Mutating a minibinder against Bdellovibrio phosphotrypsin

The starting design is a 64-residue minibinder built from a helix and several strands, and it has no well-defined predicted position on its target, phosphotrypsin from Bdellovibrio.

Target sequence: MKTKLYVSSLIVLILSACGGYEASYSPVPDDTAIVGGTVTAKDNIISQYVVLIYDNPTKTYCTGALISKRLILTAAHCVGKGAEGLTLAFGLNPLAGQYVMKKAHKVATHDKYKKLNSTERNDIALISMKEDAPAFYRPLTLPDSKFPISKDLIFTAAGYGRISGKKTSADDTQGSGKLRHVDLTISHFSSDETQFYINQEDGKGICNGDSGGPALMRYSGKDYVVGVASAISWTVPGEVKASQKSQYIDNKDLCKDKSIYMNVIKYRQWIDDNSKKLL

Starting binder sequence: MKELEYEYKGRKYRVYASEELDDEDVKELFKDVVDIYPDDDEIYYVFEYNDGGRRYILVIKLID

In silico complex, binder last:
Amino acid sequence: MKTKLYVSSLIVLILSACGGYEASYSPVPDDTAIVGGTVTAKDNIISQYVVLIYDNPTKTYCTGALISKRLILTAAHCVGKGAEGLTLAFGLNPLAGQYVMKKAHKVATHDKYKKLNSTERNDIALISMKEDAPAFYRPLTLPDSKFPISKDLIFTAAGYGRISGKKTSADDTQGSGKLRHVDLTISHFSSDETQFYINQEDGKGICNGDSGGPALMRYSGKDYVVGVASAISWTVPGEVKASQKSQYIDNKDLCKDKSIYMNVIKYRQWIDDNSKKLL
Amino acid sequence: MKELEYEYKGRKYRVYASEELDDEDVKELFKDVVDIYPDDDEIYYVFEYNDGGRRYILVIKLID
């Protein structure tokens, strides 16, 4: 927002057929994106994989990943009541109006995902489109059972979500909607290996609005989606009195504890089967 | 909250969980949470889908 240093350079526009325009440079380092990440530039290949999913009835949004010309992989909790309410916005900053819209056609949610009897598991869905994604966009590769995923592996998280998990922080005033990415490390897997966990205590991770977004890994010259962002989690210390737990939570950055991804490898068969049904 | 009791890794636990969670899901989540916080006698665990606000609570108390 530094537009005031107009004046200095091309006042001498008299002899130029192209009138001078002084641009204000604002090279602010972006160290707070997707919590602790980086705004994704157009020339970064990540920009070609990720879509914003807007649920019109609730006026909320999630992130998704392109896995074929007409299929988006996302979280089951992101698809609302179905395709009719969803807008798929392809762009770097869709909430600021910089996007190409595609309509959702059909949705498949995992059979064992139970919204009313919520589970932390099986939070995975597919969205189809009747038209191809915009030509700029490319599908990610799905991993098979031989893909080398383990604790301590580094992946890139990408999404349009918030940059802070503080409810009362002034820093959280920009429901951003800009595409961002950050490198994260797998801490461990759930006991059934359908999920993997991220320690976000160092200030890097996913936050609200990043749901459904890909965990990206480059392997053997291809970009893979190995995970689907699902949830955040935290604890309240035992010394916090019951009457003060709500205040403790309200003052905490809830995105600086743990996050949870669905493990795409464990859902590969479900994805394949439901891709055939939707296309 | 509903109340359950589990044994895991030779220890006994009392577990209180949001009513919305299925008992089999609570059992698996309980094991995962204990493995994250193995030294804690009491864990107040919350998870939230990144859709802006549905929260689910698991309270785990060591009782052996």
């Amino acid at each position: 927002m530094k537009t005031k240093l107009y004046v200095s350079s091309l006042i001498v526009l008299i002899l130029s057929a192209c009138g001078g325009y002084e641009a204000s440079y604002s090279p602010v380092p972006d160290d707070t994106a997707i919590v602790g990440g980086t705004v994704t530039a157009k020339d970064n290949i990540i920009s070609q994989y990720v879509v914003l999913i807007y649920d019109n009835p609730t006026k909320t949004y999630c992130t998704g990943a392109l896995i074929s010309k007409r299929l988006i992989l996302t979280a089951a909790h992101c698809v609302g009541k179905g395709a009719e309410g969803l807008t798929l916005a392809f762009g770097l900053n869709p909430l600021a109006g910089q996007y190409v819209m595609k309509k959702a056609h059909k949705v498949a949610t995992h059979d064992k995902y139970k919204k009313l009897n919520s589970t932390e598991r099986n939070d995975i869905a597919l969205i189809s489109m009747k038209e191809d994604a915009p030509a700029f966009y490319r599908p990610l590769t799905l991993p098979d059972s031989k893909f080398p995923i383990s604790k301590d592996l580094i992946f890139t998280a990408a999404g349009y979500g918030r940059i802070s998990g503080k409810k009362t922080s002034a820093d959280d005033t920009q429901g951003s909607g800009k595409l961002r990415h950050v490198d994260l490390t797998i801490s461990h897997f759930s006991s059934d290996e359908t999920q993997f966990y991220i320690n976000q205590e160092d200030g890097k991770g996913i936050c609200n609005g990043d749901s459904g977004g890909p965990a990206l890994m480059r392997y053997s010259g291809k970009d893979y989606v190995v995970g689907v962002a699902s949830a955040i989690s935290w604890t309240v210390p035992g010394e916090v009195k019951a009457s003060q737990k709500s205040q403790y939570i309200d003052n905490k950055d809830l995105c600086k504890d743990k996050s949870i991804y669905m493990n795409v490898i464990k859902y590969r068969q479900w994805i394949d089967d439901n891709s055939k049904k939707l296309l | 909250m509903k109340e359950l009791e589990y044994e895991y890794k030779g220890r006994k636990y009392r577990v209180y969980a949001s009513e919305e969670l299925d008992d089999e899901d609570v059992k698996e989540l309980f094991k995962d949470v204990v493995d994250i916080y193995p030294d804690d006698d009491e864990i107040y665990y919350v998870f939230e889908y990144n859709d802006g606000g549905r929260r689910y609570i698991l309270v785990i108390k060591l009782i052996d």

All structures and effects here are computed from structure predictions, and none is measured. Each candidate is made from, and compared with, the best design so far, which we call the parent.

The first candidate combines Asp32→Glu in the binder's helix with Tyr44→Phe and Glu48→Tyr in its third strand, and the predicted call is that binding is down. Neither it nor the parent docks convincingly, so there are no reliable contacts to explain the difference. The starting design remains the parent.

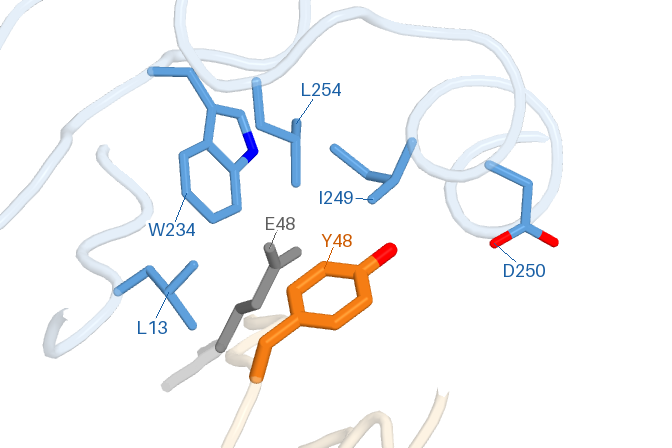
Glu48→Tyr with target Leu13, Trp234 and Ile249, the old binder overlaid on the new pose; in the close-ups, old side chains are gray, new ones orange and target residues blue. In every panel, a dashed line is a polar contact in that particular model; the text counts only contacts that most of the models share.

Pairing Val46→Leu in the same strand with Asp51→Glu in the following loop appears detrimental to predicted binding. Each lengthens a side chain while keeping its character, but the placement is still uncertain and offers no explanation. Both are dropped.

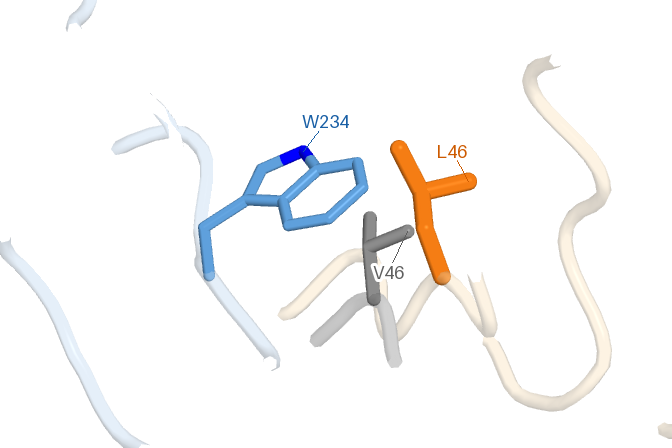
Val46→Leu with target Trp234.

The Asn50→Met variant, changed in that loop, shows improved binding in the model. The binder now has a defined pose, with Met50 lying against target Ile206, Cys207, Ser211 and the stretch from Ala229 to Ile232. A long, flexible, nonpolar side chain probably fills this largely hydrophobic site as a short amide cannot, anchoring the loop. This becomes the parent.

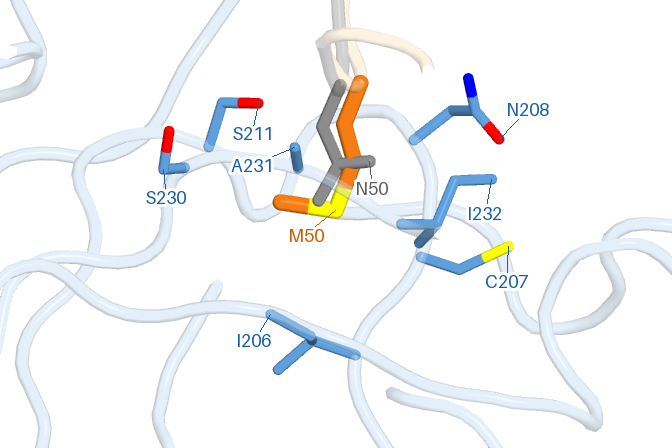
Asn50→Met with target Ile206, Cys207, Ser211 and Ile232.

With Asp25→Asn in the helix and Glu48→Asp in the third strand, predicted binding goes up. Residue 25 trades contact with target Leu116 for a hydrogen bond to Thr119. Residue 48 keeps its backbone pairing with target Ile232 and now packs there instead of on Trp234. Binder Leu29 and Ile36 also reach target Glu120 and Lys258, respectively. The binder seems to settle differently as a whole, so neither mutation can take the credit. Both are carried forward.

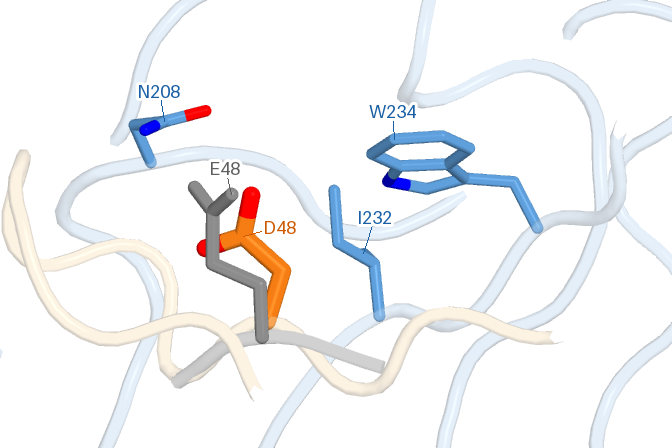
Glu48→Asp with target Asn208, Ile232 and Trp234.

Met50→His appears strongly detrimental to modelled binding. The parent's methionine fits among target Ile206, Cys207, Asn208, Ser211, Ala231 and Ile232, whereas histidine leaves the binder without a credible pose. A rigid, polar ring is presumably a poor match for that space, and methionine stays.

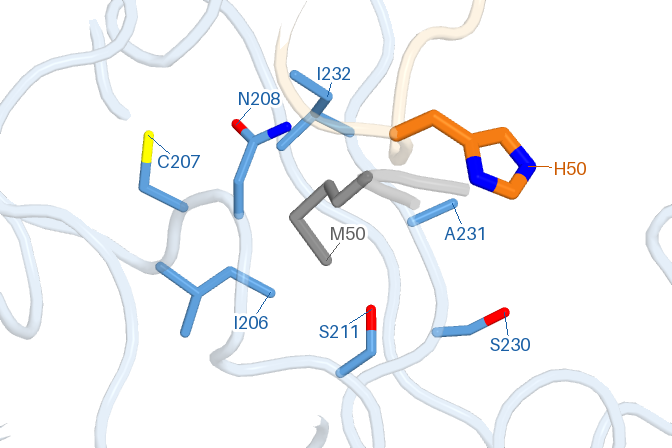
Met50→His overlaid on the parent's pose, with target Ile206, Cys207, Ser211 and Ile232.

The Ile43→Glu variant, altered in the third strand, shows greatly reduced predicted binding. Ile43 only grazes target Thr235, yet the defined pose disappears with glutamate. So light a contact does not explain the loss; perhaps a charge here unsettles the binder's own strand. The mutation is discarded.

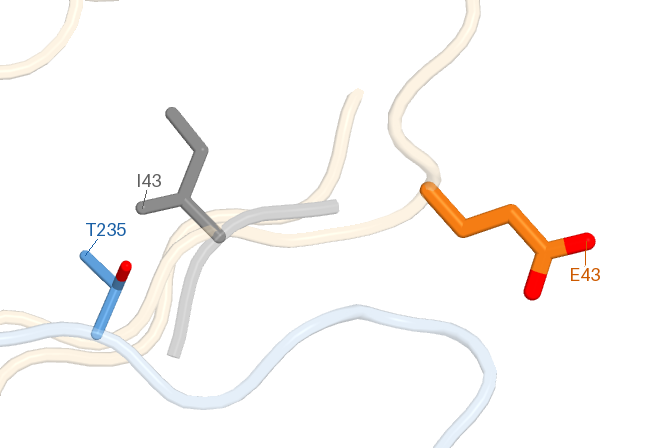
Ile43→Glu overlaid on the parent's pose, with target Thr235.

For Met50→Leu together with Arg55→Asn in the fourth strand, the prediction is that binding is sharply down. The methionine anchor and the arginine's packing on target Trp234 are both replaced, and no dependable pose remains. Leucine is hydrophobic, but its branched end may not fit where methionine does. We cannot separate the two effects, and the parent stands.

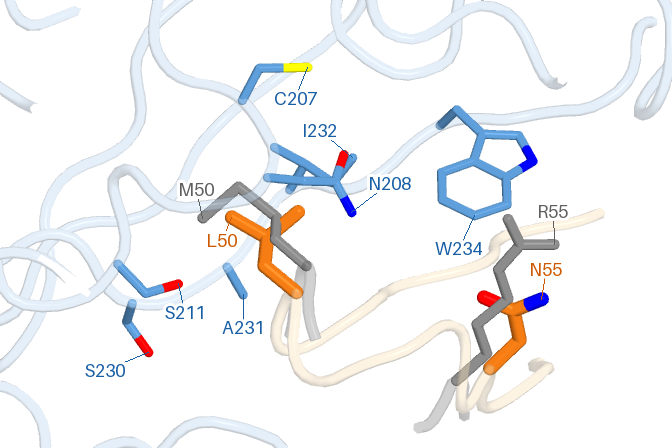
Met50→Leu and Arg55→Asn with target Cys207, Ser211, Ile232 and Trp234.

The combination of Asn25→Tyr, Arg55→Ala and Tyr56→Asp appears detrimental to computed binding. Tyr25 spreads over target Asn117 to Thr119 and hydrogen-bonds to Arg121. However, Ala55 no longer reaches target Trp234, Asp56 gives up the tyrosine's hydrogen bond and packing with Asn117, and binder Asp22 loses a salt bridge to target Lys114. The losses may outweigh the gains, and the set is dropped. A pose does survive without Arg55, which casts some suspicion on Leu50 in the previous candidate.

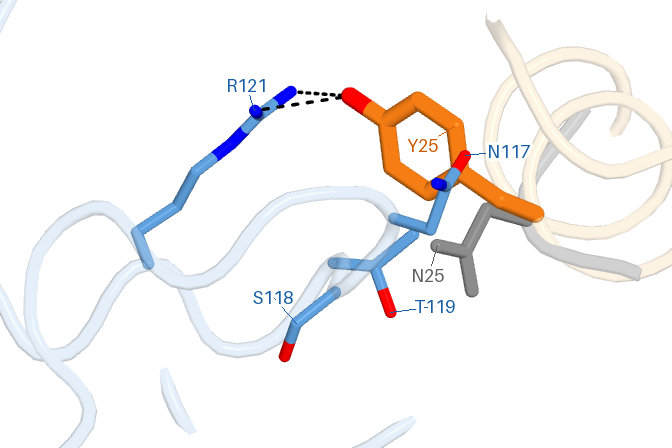
Asn25→Tyr with target Asn117, Ser118, Thr119 and Arg121, the old binder overlaid on the new pose.

The variant carrying Asp51→Glu, Gly52→Arg and Tyr56→Thr shows improved predicted binding. Asp51 only skimmed the target, but the longer Glu51 packs on target Cys62 and hydrogen-bonds to His77, Ser211 and the backbone at Gly209 and Ser211. Such a cluster of hydrogen-bond donors should suit a carboxylate. Arg52 adds a salt bridge to target Asp55 and contacts Thr58 and Thr60, while Thr56 gives up the hold on Asn117. The new loop contacts plausibly drive the gain, though no mutation is isolated. All three enter the parent.

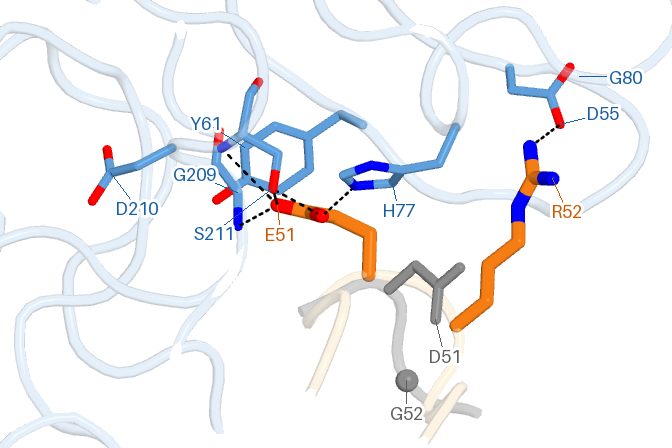
Asp51→Glu and Gly52→Arg with target Asp55, His77, Gly209 and Ser211.

Back in the third strand, the call for Ile43→Tyr with Tyr44→Glu is that modelled binding is up. Tyr43 packs on target Thr235, which isoleucine hardly reached. Residue 44 keeps its backbone pairing with target Val236 and exchanges aromatic packing for a salt bridge to Lys245. Binder Tyr37 also gains hydrogen bonds to target Ser233 and Asp257. Any of these could contribute, and both mutations are kept.

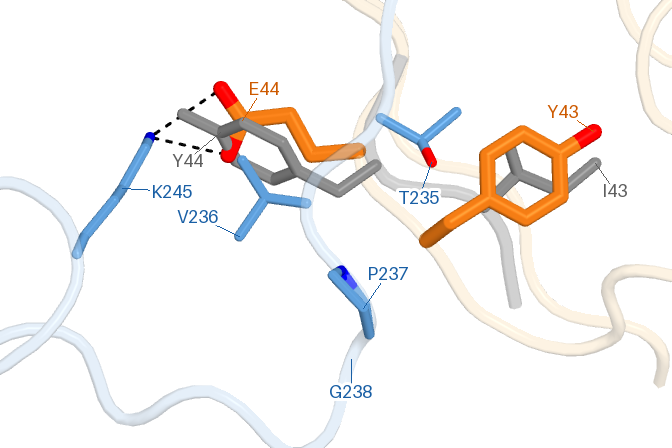
Ile43→Tyr and Tyr44→Glu with target Thr235, Val236 and Lys245.

Asn25→Arg appears highly detrimental to predicted binding. In this parent the asparagine merely brushes target Leu116, but arginine puts a positive charge against target Arg121. Binder Tyr45 and Phe47 lose packing too, suggesting that repulsion at the helix disturbs the strand's seating. Asn25 stays.

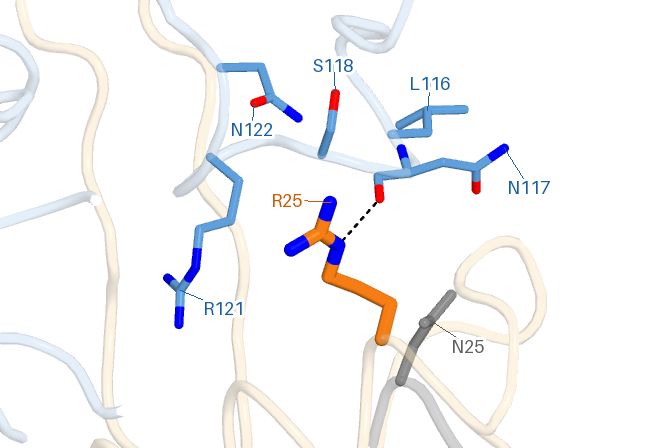
Asn25→Arg with target Leu116, Asn117 and Arg121.

The Tyr37→Arg, Met50→Ile and Glu51→Thr variant shows much weaker binding in the model. It replaces the methionine anchor, the glutamate's hydrogen-bond network and a loop tyrosine that engages target Ser233 to Thr235, Asp257 and Lys258. The binder can no longer be placed reliably. With so much removed at once, no single mutation can be blamed, and none is kept.

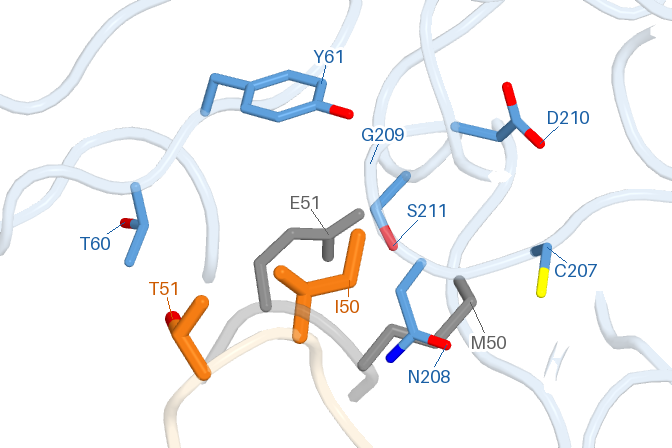
Met50→Ile and Glu51→Thr with target Cys207, Asn208, Gly209 and Ser211.

For Glu44→Ala with Glu51→Asp, predicted binding is essentially flat. Ala44 loses the salt bridge to target Lys245 but preserves the backbone pairing with Val236. Asp51 withdraws from target His77 and Ser211 and instead contacts Thr60 and hydrogen-bonds to Asn208, while binder Asp48 and Arg52 pick up hydrogen bonds to target Trp234 and Thr60. These may compensate, and neither glutamate looks indispensable, which tempers our reading of the earlier gains. The parent is retained.

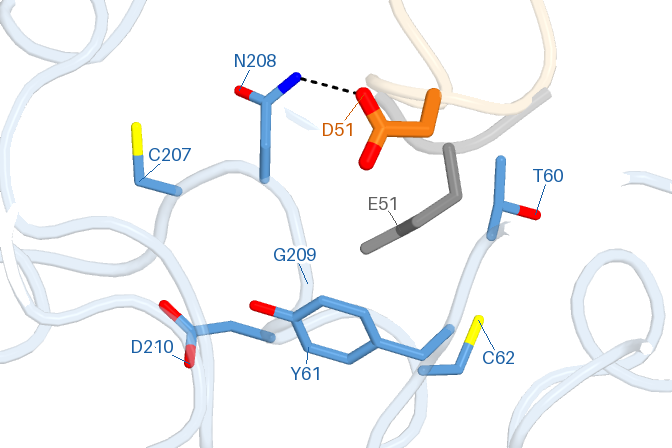
Glu51→Asp with target Thr60, Cys62, Asn208 and Gly209.

Asp32→Gln with Tyr49→Phe appears severely detrimental to computed binding. In the parent, Asp32 forms a salt bridge with target Arg121 and hydrogen-bonds to Ser191, while Tyr49 packs on target His77 and Asp123 and hydrogen-bonds to the backbone of Thr119 and Glu120. Without the charge and the hydroxyl, the pose shifts: Gln32 rests on target Thr119 and Phe49 finds no consistent partner. Either loss could be responsible, and both mutations are rejected.

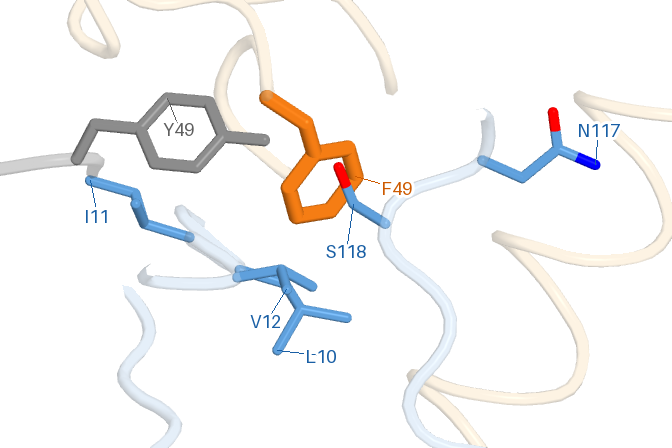
Tyr49→Phe with target Leu10, Ile11, Val12 and Asn117, the old binder overlaid on the new pose.

The Glu44→Tyr and Met50→Asn variant, which restores two starting residues, shows greatly reduced predicted binding. Tyr44 still pairs with target Val236 and packs on Lys245. Asn50 hydrogen-bonds to the backbone of target Gly209 but abandons the methionine's packing, and neighboring binder Tyr49 loses contacts as well. Since earlier parents carried Tyr44 and glutamate seems dispensable there, position 50 is the likelier cause. The parent is unchanged.

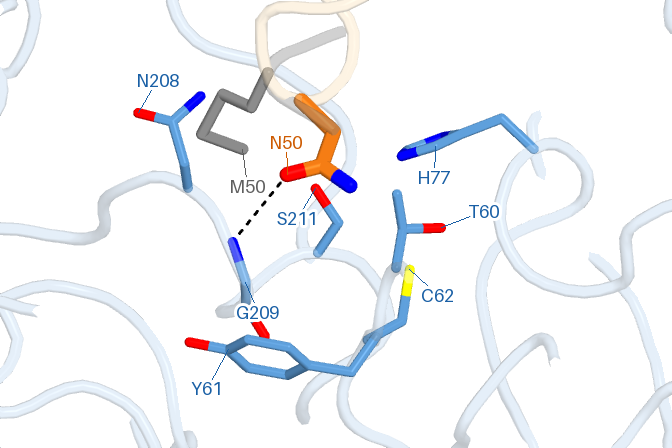
Met50→Asn with target His77, Asn208, Gly209 and Ser211.

With Asp32→Met and Arg55→Phe, the call is that modelled binding is far down. Met32 makes only glancing contacts in place of the aspartate's bonds to target Arg121 and Ser191, and Phe55 does not keep the arginine's contact with Trp234. Binder Leu29, Phe47 and Tyr49 also lose contacts at target Thr119 and Glu120. Both neutral replacements of Asp32 thus accompany large losses, suggesting that its charge matters, although neither is tested alone. This pair is dropped.

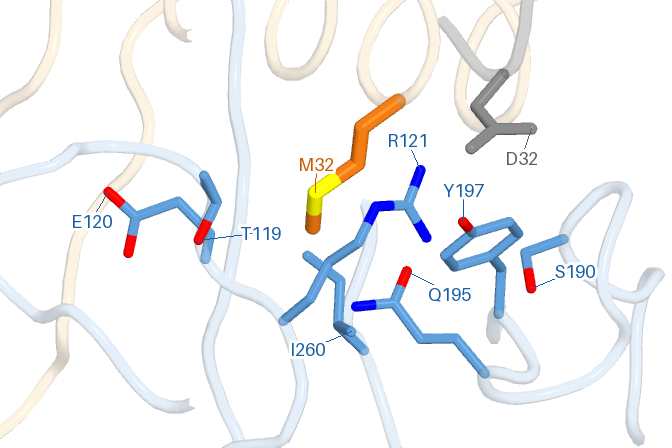
Asp32→Met with target Thr119, Arg121, Ser190 and Tyr197.

The best design overall is the parent formed by Ile43→Tyr and Tyr44→Glu, which also carries Asp25→Asn, Glu48→Asp, Asn50→Met, Asp51→Glu, Gly52→Arg and Tyr56→Thr. It has a confidently modelled interface and is predicted to bind far better than the start.

Final binder sequence: MKELEYEYKGRKYRVYASEELDDENVKELFKDVVDIYPDDDEYEYVFDYMERGRRTILVIKLID

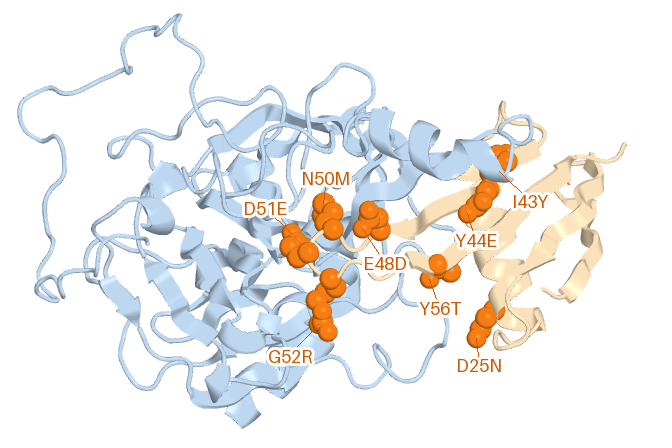
The final complex, with the target pale blue, the binder pale orange and side chains that differ from the start as orange spheres.

The predictions favor a binder that lays a strand along the target, with binder residues 42, 44, 46 and 48 pairing through their backbones with target Gly238, Val236, Trp234 and Ile232. The clearest side-chain preference is at binder position 50, where unbranched, nonpolar methionine packs among target Cys207, Ala231 and Ile232. Histidine and asparagine each do worse there, as do combinations containing leucine or isoleucine.

Around that anchor, the models favor Phe47 against target Ala231 and Ile260, and tyrosines at 37 and 49 that both pack and hydrogen-bond. They also favor a negative charge at 32, facing target Arg121, although support for these positions comes from contacts and combined mutations. Position 51 accommodates either acidic residue, and at 44 the backbone pairing seems to matter more than the salt bridge. Position 43 accepts isoleucine or tyrosine. The changes the predictions most clearly disfavor are giving up Met50, placing glutamate at 43 and bringing arginine at 25 up against target Arg121.